Nanobody substitutions against a cyanobacterial anti-sigma factor antagonist

The surface this nanobody covers is mostly helical. One stretch of the target runs from a few serines, through exposed leucine, valine and isoleucine side chains, to a charged end with lysine and arginine. Beside it, a second patch offers a threonine, a loop glutamine, a leucine, an arginine and a valine. The target is an anti-sigma factor antagonist from Oscillatoriales, and the sequence may represent just one domain of it.

Target sequence: MKTVDIKKHIILTPHHRLDLVGANAIKEQFLSLIEKEANLWIIDMANVEFIDSSGLSALVIGLKTARDHGYSLVICNLNPTVKLTFEITQLDRVFQIFNNLDEVFSDFD

Starting nanobody: QVQLVESGGGLVQAGGSLRLSCAASGSIFDAAFVGWYRQAPGKQRELVAAILGDDPFYYADSVKGRFTLSRDNAKNTVYLQMNSLKPEDTAVYYCNVFDTGPYWGQGTQVTVSS

The predicted pose of the binder on its target:
């Protein structure tokens, strides 16, 4: 049974590539969120056209960081190429993935 | 090129233990996502456990508390310790490394008798 009390959300919008540089940037953003009052972290991937192992590891680190603090991390707006990467690795079983922001807000009201 | 060798499968009675090994050749160990997957007859392959670097980050609900992932960097090997095995754990087990593309090993058969 899922019980979620969402008080505040924040949307991260990584740009273009979640490679080594993009991975380092988003990891820094995750760290800055720990002490904020946002207990739902939404990663809007609409502008991400490429992801490699550095990017995947950064997202896993973000997920674990959120979980360690009782927060939720979700992903939305995967383009087809990036979506295939999640399907091949079955990371779609690890992350909560939504088609778009409207679906995230419908689920978390 | 990355080469994966699964080992450690076999026949075991329910309640028993096995340790699976996934040995990767080459120098991708630090960055590699390593997942253990299993495929039972007539079912789709499912992710059962995953580790990034030295940090296990996923266990399927059906194996939590019974299976443990670890990595030995000196041997470039990931281990899946499987305890309290059940007949439902019977499957071919595969490891996969995702650093330059998905790589599949040949699999190792685990058979748990009741």

Every structure and outcome here is a prediction, with no affinity measurement behind it. Residues are numbered sequentially along each chain, not by an antibody scheme. Each variant is built on the reference, the best design so far, and compared with it.

At the start, the nanobody's framework holds the second patch: Tyr37 hydrogen-bonds to the backbone of target Thr89, the backbones of Arg45 and Leu47 bond to target Gln90, and Glu46 forms a salt bridge with target Arg93. CDR1 touches target Leu91, CDR2 lies across target Val60 and Lys64, and CDR3 reaches target Ser53, Ile88 and Thr89.

1. Leu52 to Met and Pro56 to Leu, both in CDR2, together reduce predicted binding. Met52 covers target Ser57 and Val60 just as leucine did, while Leu56 trades the proline's faint contact with target Lys64 for packing against Val60 and Ile61. Elsewhere the binder gains hydrogen bonds to target Ser53 but loses the Glu46 salt bridge and some packing by Asp55 and Phe57. Those losses may outweigh the gains, though neither substitution can be singled out.

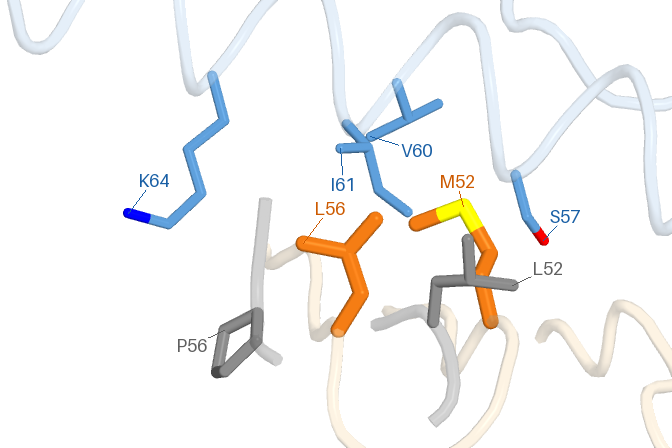
Leu52 to Met and Pro56 to Leu near target Ser57, Val60, Ile61 and Lys64, with old side chains in gray, new ones in orange and target residues in blue. Only one of the repeated predictions is pictured each time, with dashes for its possible hydrogen bonds; the description keeps to bonds found in a majority of the models.

2. Phe98 to Leu and Pro102 to Met, both in CDR3, are favored by the calculation. The binder settles into a shifted pose. Where Phe98 lay against target Thr89, Leu98 meets Leu56, Ser57 and Val60 on the target helix, and Met102 takes over Thr89 in place of the proline's contact with Ile88. Binder Leu52 now reaches target Leu63 and Lys64, and Phe57 reaches Arg67. The pair plausibly gives the exposed hydrophobic helix a better partner without leaving Thr89 bare. This variant becomes the reference.

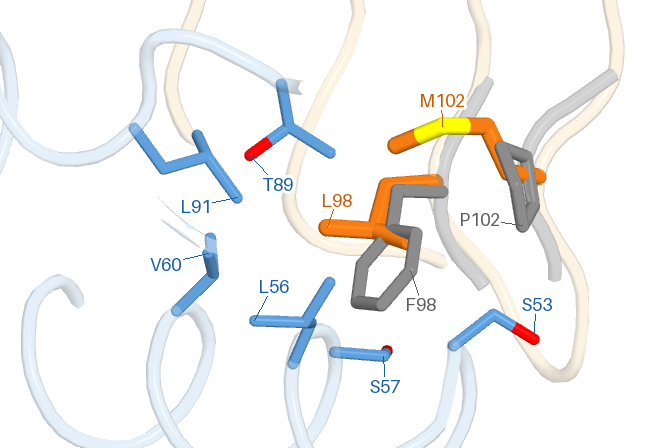
Phe98 to Leu and Pro102 to Met, with the old binder laid onto the new pose, beside target Ser53, Leu56, Ser57, Val60, Thr89 and Leu91.

3. With Phe33 to Met in CDR1 and Asp54 to Leu in CDR2, predicted binding is improved. Met33 keeps the ring's contact with target Leu91 but gives up Val60, and its neighbor Ala32 gains target Ser57. Position 54 has no lasting contact with the target as either residue. A slimmer, flexible side chain at 33 may let CDR1 sit more snugly, but removing the charge at 54 could matter too. Both substitutions are carried forward.

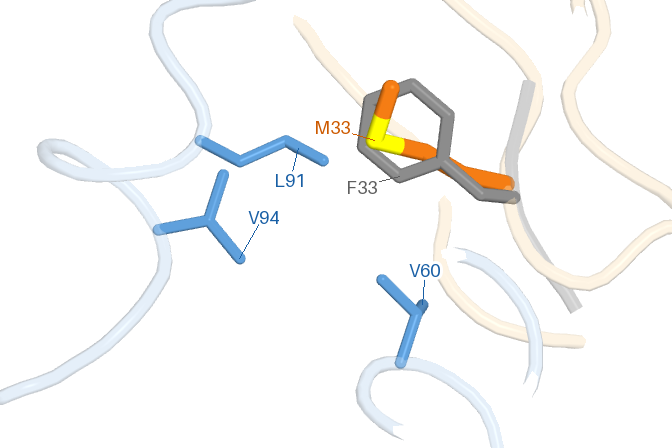
Phe33 to Met beside target Val60, Leu91 and Val94.

4. Ala32 to Pro in CDR1, combined with Tyr58 to Gln in CDR2, is predicted to be damaging. Proline keeps the alanine's contacts with target Val60 and Ile61 but lets go of Ser57. Glutamine only grazes target Arg93, against which the tyrosine had rested, and the backbone bond from binder Leu47 to target Gln90 disappears. An aromatic ring makes a broad partner for an arginine side chain, so its loss is a reasonable suspect, though the proline may contribute.

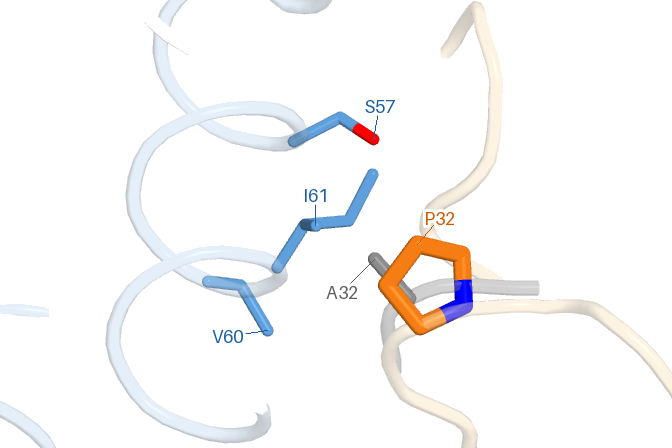
Ala32 to Pro beside target Ser57, Val60 and Ile61.

5. Ala32 to Gly with Tyr58 to Arg is inferior by the score. Without its methyl group, position 32 no longer fits against target Ser57, Val60 and Ile61, and merely brushes Val60 and Lys64. Arg58 hydrogen-bonds to the backbone of target Arg93 and Val94 and lies against the valine, but it also brings a positive charge near another arginine. Binder Leu52 loses target Val60, and Thr100 loses its backbone bond to target Ser53. The new contacts apparently do not cover these costs.

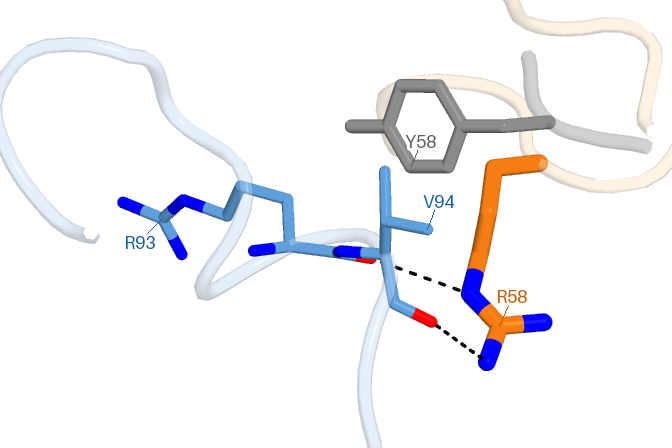
Tyr58 to Arg beside target Arg93 and Val94.

6. Tyr58 to Arg, this time with Gly101 to Thr in CDR3, is disfavored by the calculation. Arg58 again bonds to the backbone of target Arg93, replacing the tyrosine's packing. Thr101 is as marginal a contact for target Ser53 as the glycine was, and the neighboring Thr100 loses its bond to that serine. Arg58 is common to this variant and the previous one, which suggests that a backbone hydrogen bond is a poor exchange for the ring, although neither tests it alone.

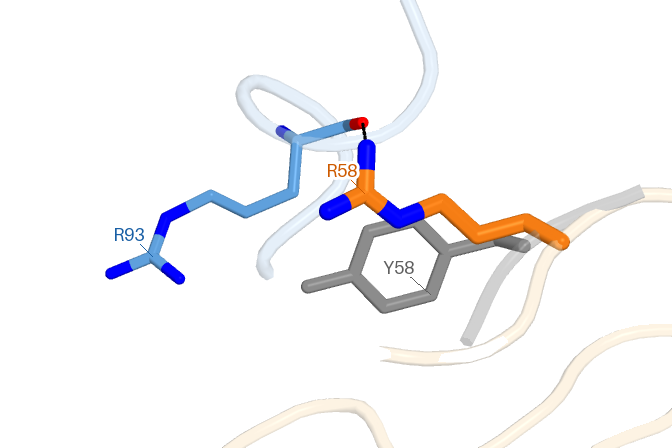
Tyr58 to Arg beside target Arg93.

7. For Phe57 to Gln in CDR2 with Leu98 to Met in CDR3, the predicted effect is negative. Gln57 swaps the ring's packing on target Leu63, Arg67 and Val94 for a hydrogen bond to Arg67. Met98 touches target Ser57 and Val60 but leaves Ser53 and Leu56, both of which the leucine covers in the current reference. Binder Ala32 also loses target Ser57, and Thr100 its bond to Ser53. A looser hold on the serine end of the helix is one possible explanation.

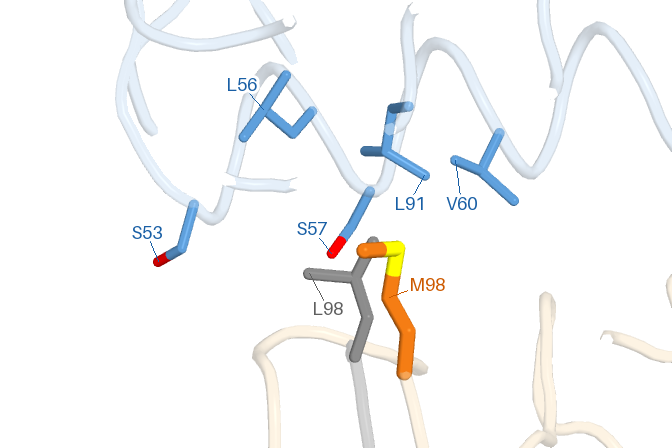
Leu98 to Met among target Ser53, Leu56, Ser57, Val60 and Leu91.

8. Gly53 to Glu and Tyr58 to Glu, both in CDR2, lower predicted binding. Acids might seem natural partners for this basic region, but neither forms a salt bridge. Glu53 simply leans on target Lys64, which the glycine hardly reached, and Glu58 gives up Arg93 without finding another steady partner. Binder Leu52 also loses target Leu63. Opposite charges seem to offer little unless the geometry lets them pair.

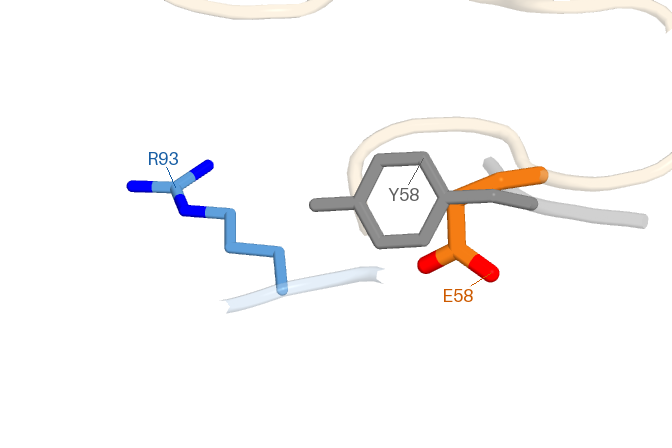
Tyr58 to Glu beside target Arg93.

9. Phe57 to Gly, on its own, is predicted to be tolerated, scoring about level with the reference. The binder loses the ring's contacts with target Leu63, Arg67 and Val94 and gains nothing in their place. The contacts do not explain why this costs so little, but the result implies that the ring is dispensable, and it shifts suspicion in variant 7 toward Met98. The reference keeps Phe57.

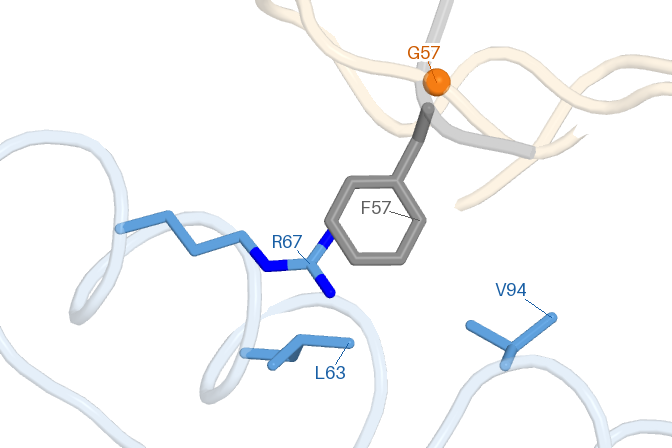
Phe57 to Gly beside target Leu63, Arg67 and Val94.

10. Met102 to Leu in CDR3 is inferior by the score. Methionine rests on target Thr89, whereas leucine leaves it and only skims Ser53. Binder Ala32 also comes away from target Ser57, Val60 and Ile61, although Met33, Leu52 and Asp55 pick up contacts along that helix. Both side chains are hydrophobic, so shape is the likely difference: the longer, unbranched methionine seems better able to reach Thr89.

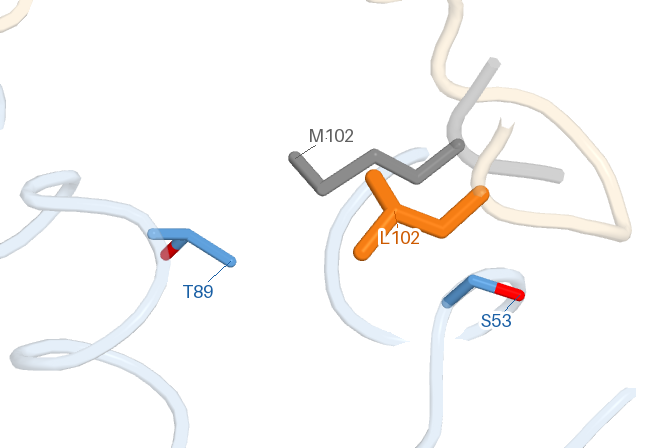
Met102 to Leu with target Ser53 and Thr89.

11. Phe57 to Gly together with Leu98 to Gln sharply reduces predicted binding. Gly57 again has no steady contact. Gln98 abandons the leucine's packing on target Ser53, Leu56 and Ser57 for glancing contacts with Ser57, Val60 and Leu91, and binder Asp99 loses its backbone bond to Ser57. Since Gly57 alone was tolerated, the glutamine is the likely cause. Its amide is probably a poor match for the nonpolar side chains around it.

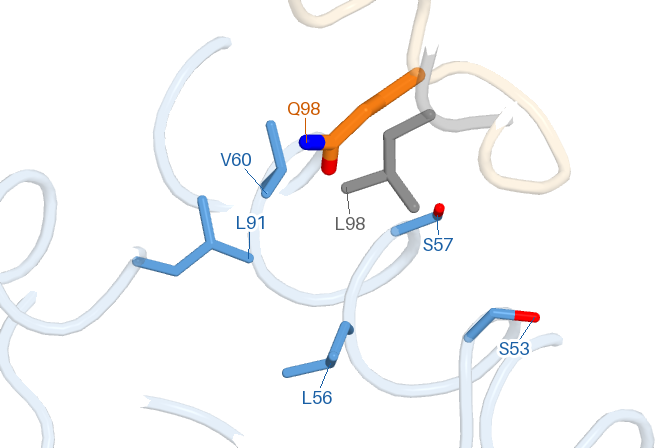
Leu98 to Gln among target Ser53, Leu56, Ser57, Val60 and Leu91.

12. Leu98 to Asp is strongly disfavored by the calculation. The variant yields no reliable bound arrangement, so there are no new contacts to compare with the leucine's hold on target Ser53, Leu56 and Ser57. Aspartate resembles leucine in outline but is charged, and shielding that charge from water beside target Leu56 and Val60 would be expected to cost a great deal.

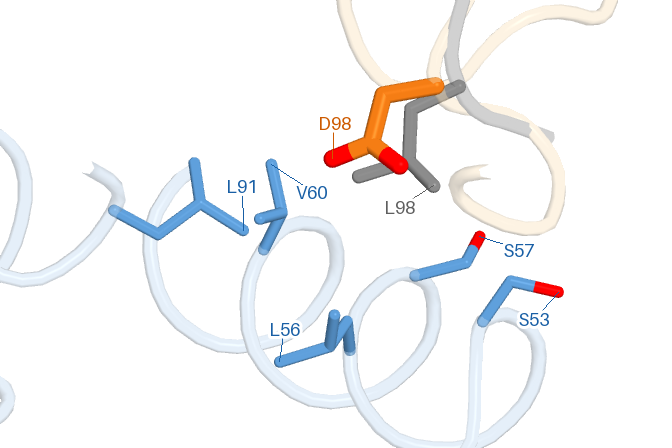
Leu98 to Asp, with the variant laid onto the earlier design's pose, among target Ser53, Leu56, Ser57, Val60 and Leu91.

13. Ala32 to Pro with Leu52 to Phe leaves predicted binding essentially unchanged. Pro32 keeps all of the alanine's partners, target Ser57, Val60 and Ile61. Phe52 retains target Val60 and Lys64 and exchanges Leu63 for Ile61. Binder Asp55 gains a salt bridge to Lys64, while the backbone bonds from Leu47 and Thr100 are lost, so gains and losses may cancel. Proline can evidently fit at 32 in this setting, which adds to the suspicion on Gln58 in variant 4. The reference stays as it is.

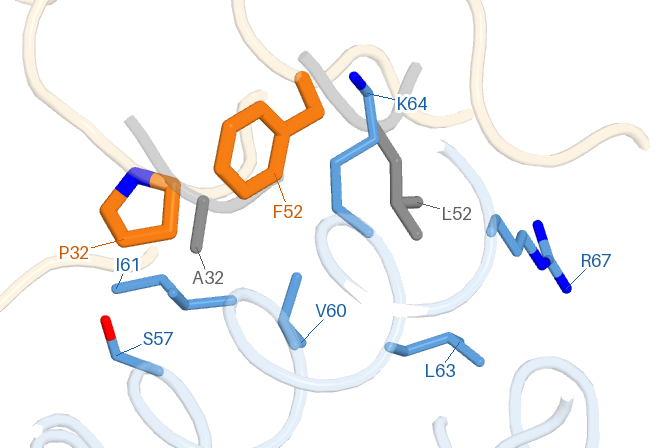
Leu52 to Phe and Ala32 to Pro along target Ser57, Val60, Ile61, Leu63, Lys64 and Arg67.

14. Pro56 to Leu, now alone, is predicted to be advantageous. The proline scarcely reached target Arg67, but leucine lies against both Lys64 and Arg67, whose long hydrocarbon stems can suit a nonpolar partner. Binder Asp55 forms a salt bridge with Lys64, though it also comes close to the like-charged target Asp68. Phe57 loses its packing, consistent with its being dispensable. In variant 1, Leu56 came with Met52, preceded the pose shift and met different target residues, so context may account for the opposite outcome. This variant becomes the reference.

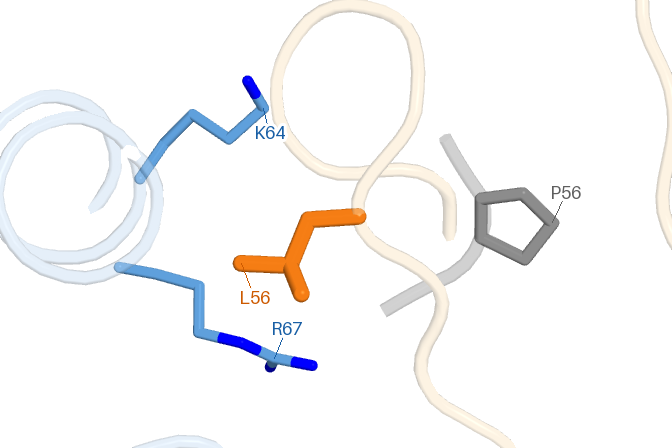
Pro56 to Leu, with the old binder laid onto the new pose, beside target Lys64 and Arg67.

15. Gly53 to Thr in CDR2 has a large negative predicted effect. Threonine packs against target Lys64, which glycine only grazed, and no other contact changes, so the contacts do not account for the drop. The loop may need a backbone shape that glycine adopts easily, or there may be little room for a side chain. Either would also fit the result with Glu53 in variant 8.

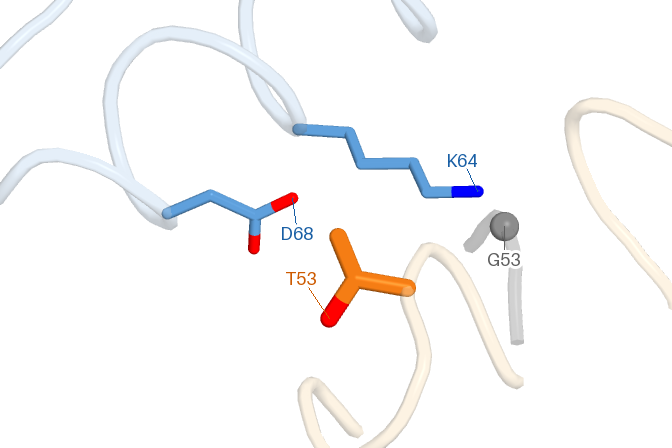
Gly53 to Thr near target Lys64 and Asp68.

16. Gly53 to Thr combined with Tyr58 to Phe is far inferior by the score. Thr53 again presses on target Lys64, and Phe58 preserves the tyrosine's packing on target Arg93 and Val94. Binder Asp99 loses its backbone bond to target Ser57. Because Thr53 alone produces a large drop, this variant says little about whether the tyrosine's hydroxyl matters.

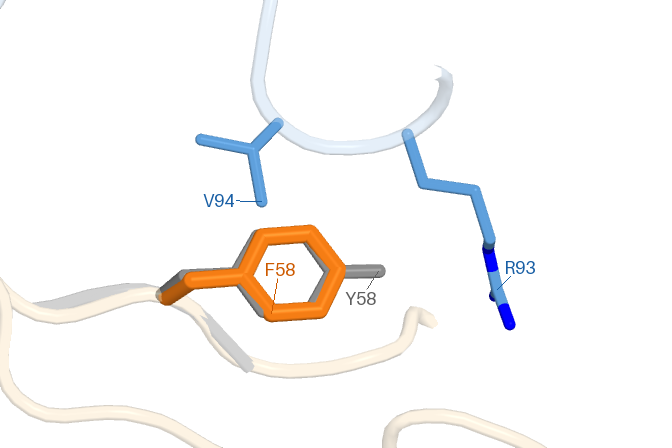
Tyr58 to Phe beside target Arg93 and Val94.

17. Ala32 to Val in CDR1 with Asp99 to Leu in CDR3 is predicted to be damaging. Val32 meets the same target Ser57, Val60 and Ile61 as alanine, and Leu99 keeps the backbone bond to Ser57, which needs no particular side chain. The change shows up at binder Leu98, which loses target Ser53 and Leu56. Either substitution could be nudging that leucine out of place.

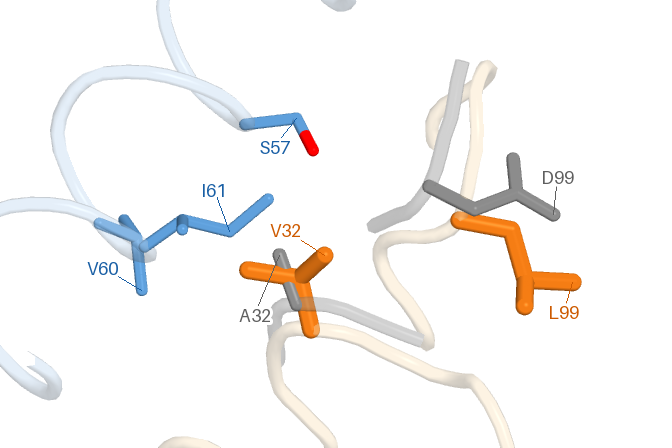
Ala32 to Val and Asp99 to Leu beside target Ser57, Val60 and Ile61.

The best design overall is variant 14, which carries Phe33 to Met, Asp54 to Leu, Pro56 to Leu, Phe98 to Leu and Pro102 to Met. It is far superior to the starting nanobody by the score, and its interface is modelled with confidence.

Final nanobody: QVQLVESGGGLVQAGGSLRLSCAASGSIFDAAMVGWYRQAPGKQRELVAAILGLDLFYYADSVKGRFTLSRDNAKNTVYLQMNSLKPEDTAVYYCNVLDTGMYWGQGTQVTVSS

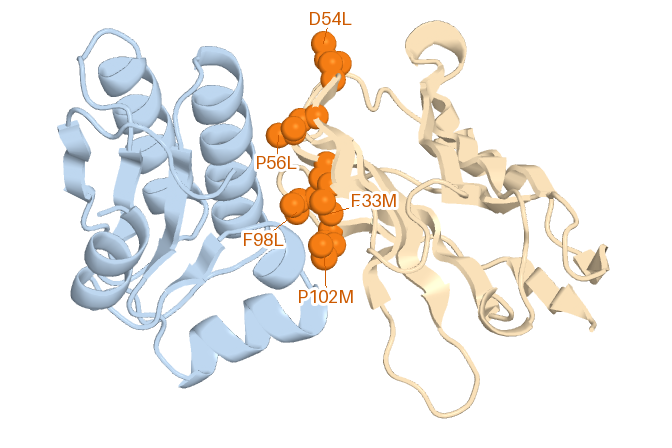
The whole final complex, with the target in pale blue, the binder in pale orange and the side chains that differ from the start as orange spheres.

The predictions favor a binder that covers the target helix from Ser53 to Arg67 with well-fitted nonpolar side chains. Binder Leu98 sits on target Ser53, Leu56 and Ser57, supported by backbone hydrogen bonds from Asp99 and Thr100. Small Ala32 fits against target Ser57, Val60 and Ile61, and Leu52 covers Val60. At the charged end, binder Leu56 lies along target Lys64 and Arg67 while Asp55 pairs with the lysine.

On the second patch, the favored design puts long, flexible Met102 on target Thr89, Met33 on Leu91 and the Tyr58 ring on Arg93 and Val94. The framework keeps its polar links, from Tyr37 to target Thr89, Leu47 to Gln90 and Glu46 to Arg93. The ring at binder position 57 appears optional.

The calculations argue most strongly against a charged or polar residue at binder position 98 and against threonine in place of Gly53, which is best left as glycine. They also disfavor leucine at 102 and, on evidence from paired substitutions only, polar or charged replacements for the ring at 58.